# Mutations in a nanobody designed against a LytTr domain protein

The target was a LytTr DNA-binding domain-containing protein from Sphingobacteriaceae.

Target sequence: MKIRKDMNALIIAQEISESRNQETMRGTENHIFIRDTNVIRRLKLDDILFAEAMGDYVKLHTQEKLYAIHTKLKTVEERLPSCSFLRIHRSYIVALNKIDTFQGGSLQIGSRFLPVSDTYKKILNVRMNIL

Starting nanobody, numbered sequentially like the target: QVQLVESGGGLVQTGDSLRLSCAASGRTSSIATLGWFRQAPGKERELVAAINRDGSGTYYADFAKGRFTISRDNAKNMLYLRMSSLKPEDTAVYYCAASRDGVISKKAGEYDYWGQGTQVTVSS

Backbone model:
């Protein structure tokens, strides 16, 4: 009973989080909820630098901390607002407003350099609003 | 659980070419990024070049662009750095480094495994 009650609460919390994320992505929103181990945690979208696929997990790299969530990169791509985030590689999604440089197929975010697959280079150039 | 062993360093003259090699052994399937760092006397260790697992992303420091080429052979678990047009300022200990993270970083502290280094000395 106690274990079943805890699992039902987790399922309900996850369903609520998914519904809110889908609804908010049609309007103005500043956050998303993630399942951080046993905790449902609010994460500001502006804090996210990029997402990285790693096995059965997606690593959300933020200014302060790394969050590993049990999901697929495609799911993260669908949940993050497409006006602010772009998939650039089979393993990476970046926040467009966090890109410092792009040269020779590599994006720079701070001290980090991420590859951009040929498939994504054209759309990235369009989305970067290059003068 | 990953061991990195560099080779190919030595004493060369200005303008020469040199090829560094790094052999990886152990749990090499965990390696996502391989790179070369160098440390000159009195300077901090700095990233020279790095390459990700599938070869789709490379990084070269400004001093290396046009002169150095990084490559990896995943079947042999080897990392290479071809250095041409060498200058005295390239004199340093060169380190092979590996990360379980597929994201290339300039920060040495973000690399999980290190070799012992190989000395490259470029004389006038």

All structures and binding effects were computed rather than measured, and may be mistaken.

## Y59H

Replacing Tyr59 in the nanobody's CDR2 with histidine was predicted to improve binding. Both rings rested against target Phe113, and in the mutant, nanobody Lys106 also packed against target Ser111. The smaller ring may have let the neighbouring loop settle more closely. Y59H was carried forward.

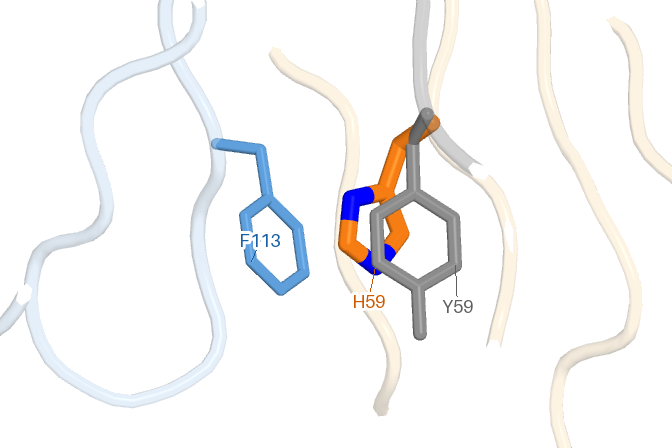
Y59H beside target Phe113, with the old side chain in gray, the new one in orange and target residues in blue. The close-ups each come from a single predicted structure, whose polar contacts are dashed; the text goes by what most predictions agree on, which may be fewer bonds.

## S105H

The CDR3 mutation S105H was predicted to impair binding severely. Ser105 had only grazed target Ser111 and Arg112, and the histidine mutant could not be placed reliably on the target. A bulky ring may have disturbed the loop, but no dependable contacts were available to support this. Serine was retained.

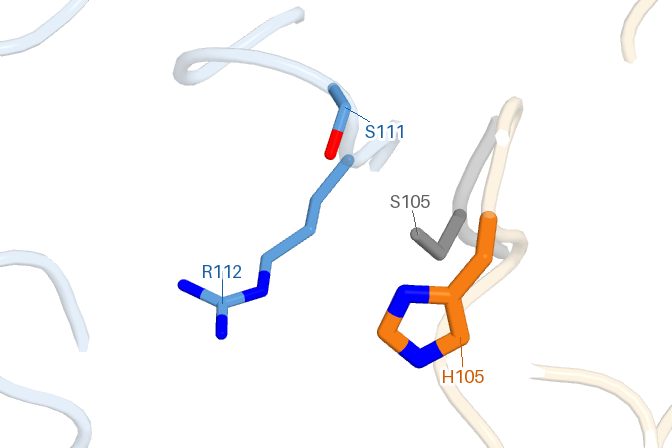
S105H with target Ser111 and Arg112.

## S105D

Aspartate at the same position was also predicted to impair binding greatly. The light contact of serine with target Ser111 and Arg112 again gave way to an uncertain binding arrangement. A negative charge might have seemed suited to the nearby arginine, so the result suggested that size or loop shape mattered more here. The mutation was dropped.

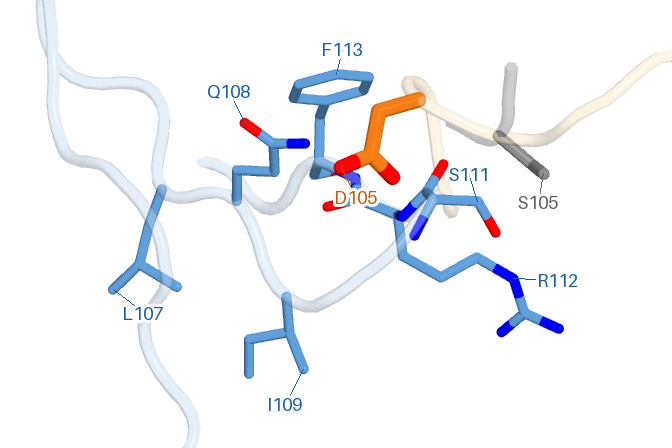
S105D laid onto the earlier design's pose, with target Gln108, Ser111, Arg112 and Phe113 among the residues drawn.

## D101S

D101S, in CDR3, was predicted to improve binding substantially. Asp101 had held a negative charge close to that of target Glu52, whereas serine formed a hydrogen bond with the glutamate. Exchanging repulsion for a favorable polar contact probably accounted for the gain. Elsewhere, the backbone of nanobody Val103 bonded to target Tyr92, while nanobody Asp54 lost its salt bridge to target Arg90. Y59H+D101S became the best design so far.

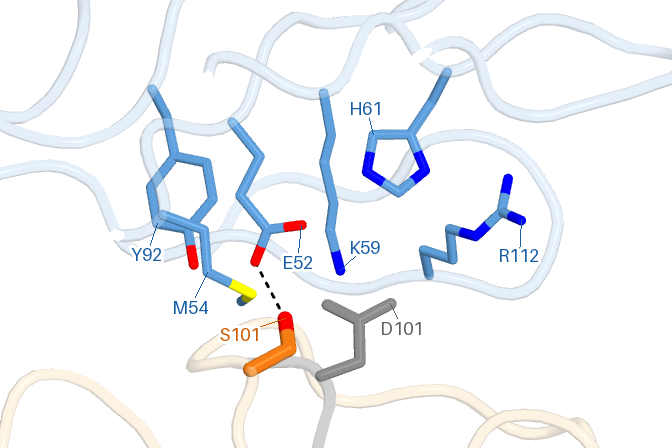
D101S among target Glu52, Met54, Lys59, His61, Tyr92 and Arg112.

## I104L

Exchanging Ile104 in CDR3 for its isomer leucine was predicted to impair binding markedly. The hydrogen bond between its backbone and that of target Phe113 survived, but packing against Phe113 was lost, as was that of nanobody Val103 against target Leu114. The site appeared to depend on where the side chain branched as well as on its hydrophobicity. Isoleucine stayed.

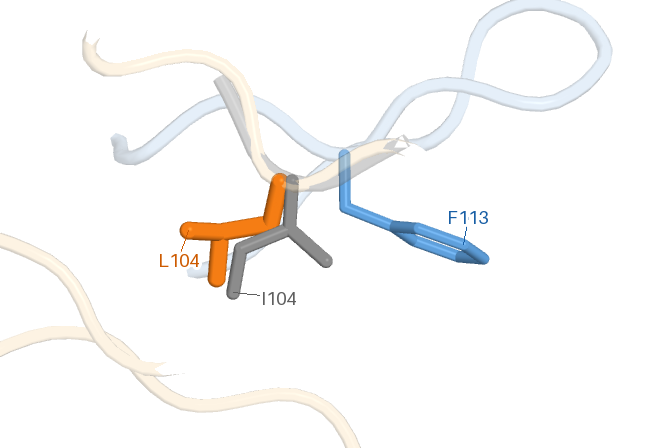
I104L next to target Phe113.

## V103T

The CDR3 mutant V103T was predicted to have greatly impaired binding and was set aside. Valine had nestled among target Phe50, Tyr92, Arg112 and Leu114. Threonine preserved most of these contacts but formed a hydrogen bond with Arg112 instead of packing against it, and nanobody Lys106 no longer packed against target Ser111. The new bond probably did not repay the cost of placing a hydroxyl in largely nonpolar surroundings.

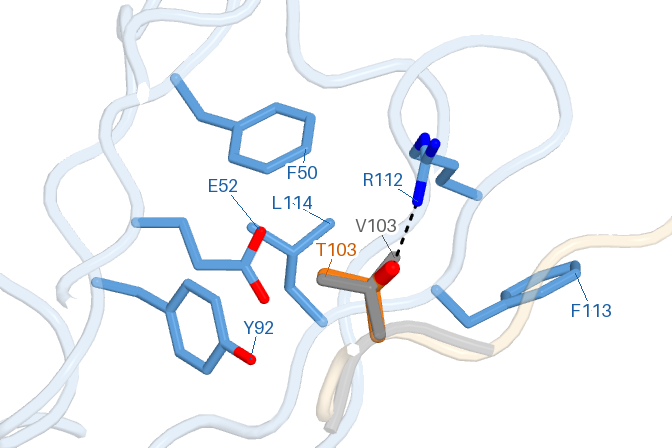
V103T among target Phe50, Glu52, Tyr92, Arg112, Phe113 and Leu114.

## H59R

Arginine in place of nanobody His59 was predicted to impair binding. It still lay against target Phe113, but the packing between nanobody Lys106 and target Ser111, gained with histidine, disappeared. Since tyrosine, histidine and arginine all reached Phe113, the advantage of histidine may have come from a compact shape that suited its neighbours. His59 was kept.

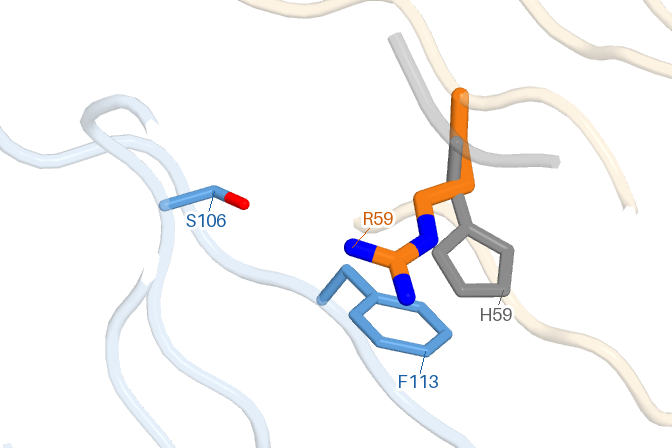
H59R with target Ser106 and Phe113.

## S105T

S105T, which added a methyl group in CDR3, was predicted to impair binding sharply. Like serine, threonine only brushed target Ser111 and Arg112, but nanobody Lys107 now sat near Arg112, bringing positive charges together. With the histidine and aspartate results, this suggested that the loop needed a small residue at position 105 to keep its shape. Ser105 remained.

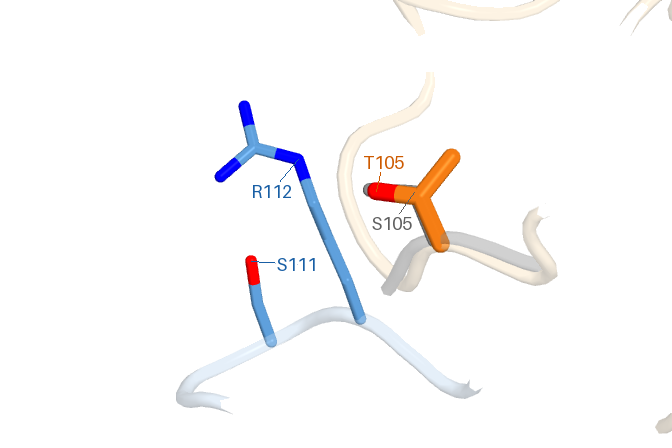
S105T beside target Ser111 and Arg112.

## G57D

Introducing aspartate at Gly57 in CDR2 was predicted to impair binding strongly. Glycine had made no consistent contact with the target. Aspartate lay against target Pro115, and the backbone of nanobody Val103 lost its hydrogen bond to target Tyr92. A carboxylate is a poor partner for a nonpolar proline ring, and losing glycine's flexibility may also have contributed. The mutation was not kept.

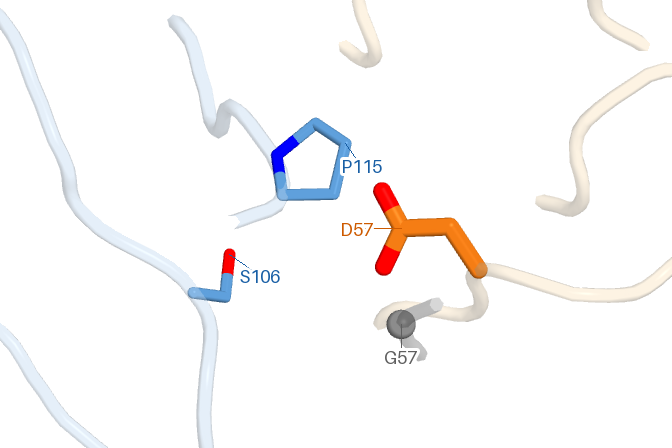
G57D with target Ser106 and Pro115.

## G102L

Introducing leucine at Gly102 in CDR3 was predicted to improve binding. The backbone hydrogen bond to target Tyr92 persisted, and the new side chain packed against both Tyr92 and target Pro115. Nanobody Ser101 also gained a hydrogen bond to Tyr92. Leucine probably covered a nonpolar patch that glycine had left open. The best design so far was now Y59H+D101S+G102L.

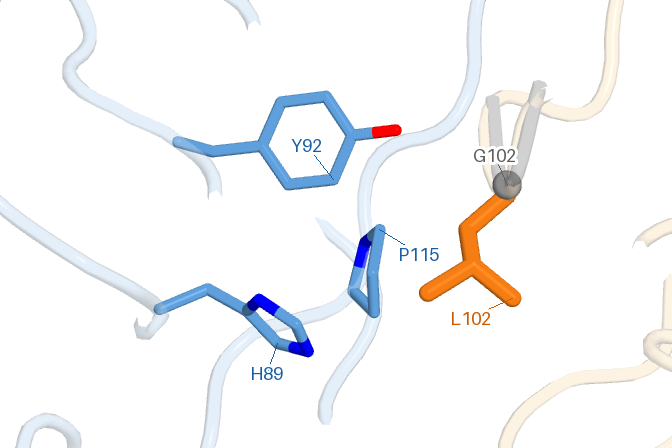
G102L near target His89, Tyr92 and Pro115.

## E110W

Predicted binding was essentially unchanged by E110W in CDR3. Glutamate had formed a salt bridge with target Arg112, whereas tryptophan rested against that arginine and target His61. The broad aromatic contact apparently made up for the lost charge pair without surpassing it, and Glu110 was retained.

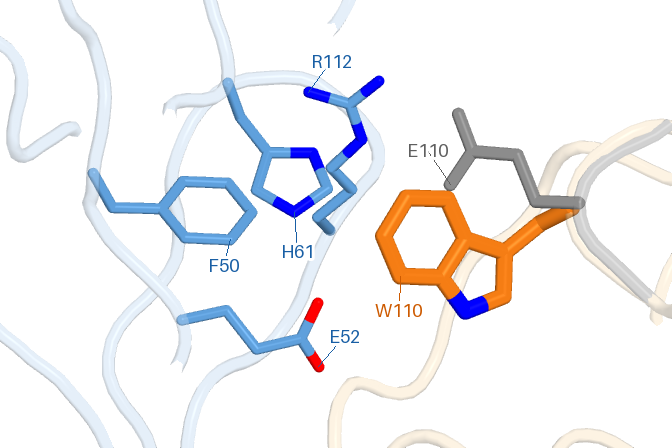
E110W with target Phe50, Glu52, His61 and Arg112.

## L102Q

Changing nanobody Leu102 to glutamine was predicted to impair binding. The backbone still bonded to target Tyr92, but the polar side chain did not reproduce leucine's packing against target Tyr92 and Pro115. This supported a hydrophobic explanation for the benefit of leucine, which stayed in place.

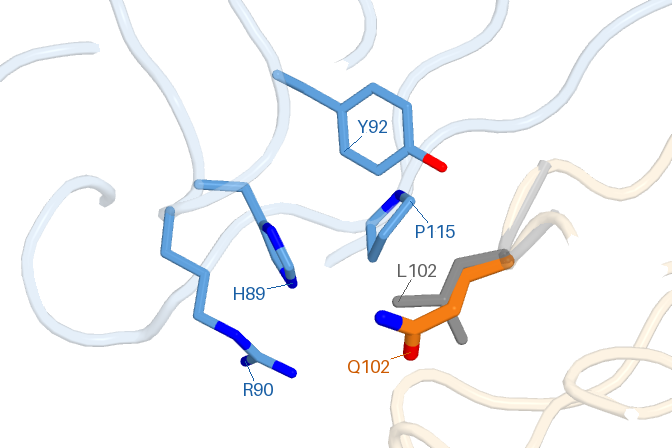
L102Q among target His89, Arg90, Tyr92 and Pro115.

## K106S

Shortening Lys106 in CDR3 to serine was predicted to impair binding. Serine maintained the main-chain hydrogen bond with target Ser111 and added a side-chain bond to that residue's backbone, but gave up lysine's packing against target Ser111 and Phe113. The long hydrocarbon stem of lysine seemed more valuable than the added bond, and Lys106 was kept.

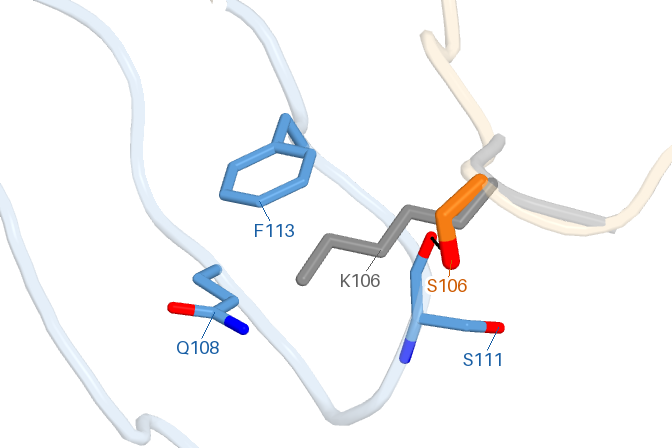
K106S with target Gln108, Ser111 and Phe113.

## L102N

Asparagine at nanobody position 102 was predicted to impair binding severely. It only skimmed target Glu52 and Tyr92, having lost leucine's packing and backbone hydrogen bond, and nanobody Ser101 lost its bonds to both residues. Nanobody Asp54 regained its salt bridge to target Arg90, and nanobody Lys65 bonded to target Gln103. These changes suggested that the nanobody had shifted at the expense of CDR3. The mutant was discarded.

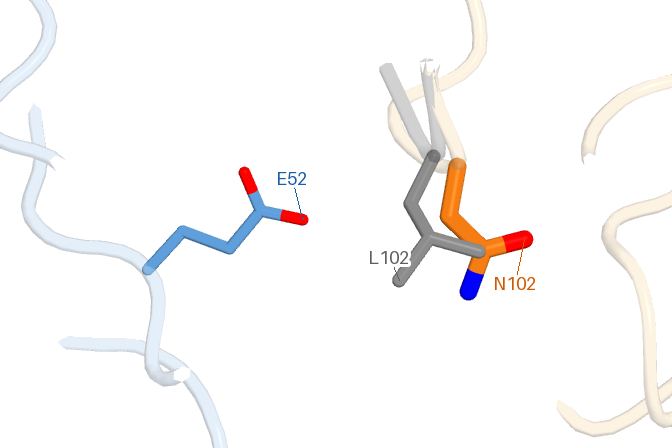
L102N near target Glu52, with the old binder laid onto the new pose.

## L102D

The L102D mutation was predicted to impair binding and was not adopted. Aspartate preserved the backbone bond to target Tyr92 but not the packing against target Tyr92 and Pro115, and nanobody Ser101 lost its bond to Tyr92. Like glutamine and asparagine, it was probably too polar to replace leucine on this patch.

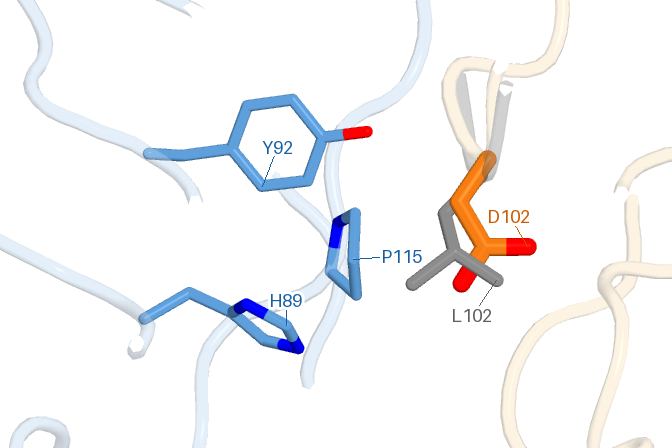
L102D beside target His89, Tyr92 and Pro115.

## S101L

Leucine in place of nanobody Ser101 was predicted to impair binding greatly. Serine's hydrogen bonds to target Glu52 and Tyr92 gave way to glancing contacts with target Glu52, Met54 and Lys59. Nanobody Leu102 also lost its backbone bond to Tyr92 and its packing against target Pro115. Position 101 thus appeared to need a small hydrogen-bonding group as well as the absence of negative charge. Serine was retained.

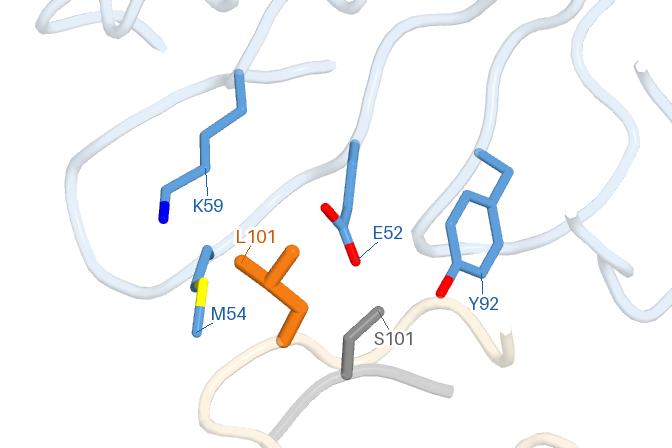
S101L among target Glu52, Met54, Lys59 and Tyr92.

## Y59H+D101S+G102L and the preferences of the target

The best design overall was Y59H+D101S+G102L. Together, these mutations were predicted to improve binding greatly over the starting nanobody, and the interface was modelled with confidence.

Final sequence: QVQLVESGGGLVQTGDSLRLSCAASGRTSSIATLGWFRQAPGKERELVAAINRDGSGTHYADFAKGRFTISRDNAKNMLYLRMSSLKPEDTAVYYCAASRSLVISKKAGEYDYWGQGTQVTVSS

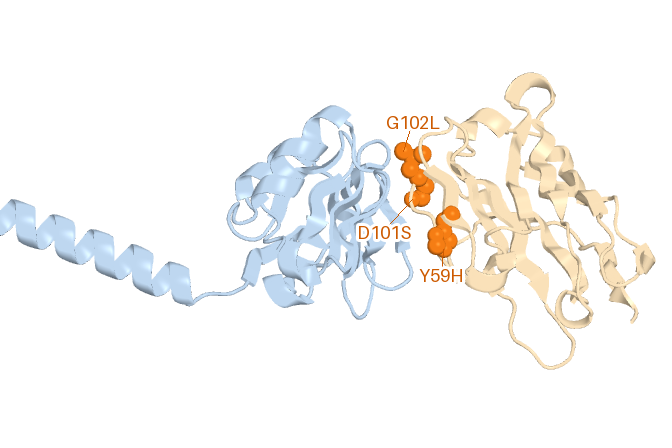
The final complex, with the target in pale blue, the nanobody in pale orange and the side chains that differ from the start as orange spheres.

The predictions favored an interface carried mainly by CDR3, with the backbones of nanobody Ile104 and Lys106 paired to those of target Phe113 and Ser111, respectively. They also favored closely fitted nonpolar groups on the nanobody: Leu102 against target Tyr92 and Pro115, Val103 among target Phe50, Tyr92, Arg112 and Leu114, and Ile104 and the stem of Lys106 against target Phe113. Around this core, the preferred nanobody residues were a small hydrogen-bond donor at position 101 facing target Glu52, histidine at 59 and serine at 105. Position 110 could meet target Arg112 with either a salt bridge or an aromatic ring.

The predictions disfavored negative charge or nonpolar bulk at nanobody position 101, polar side chains at 102 and 103, altered branching at 104 and shortening at 106. They also argued against aspartate at 57 and larger residues at 105, where mutations were costly even though the original residues made little contact with the target.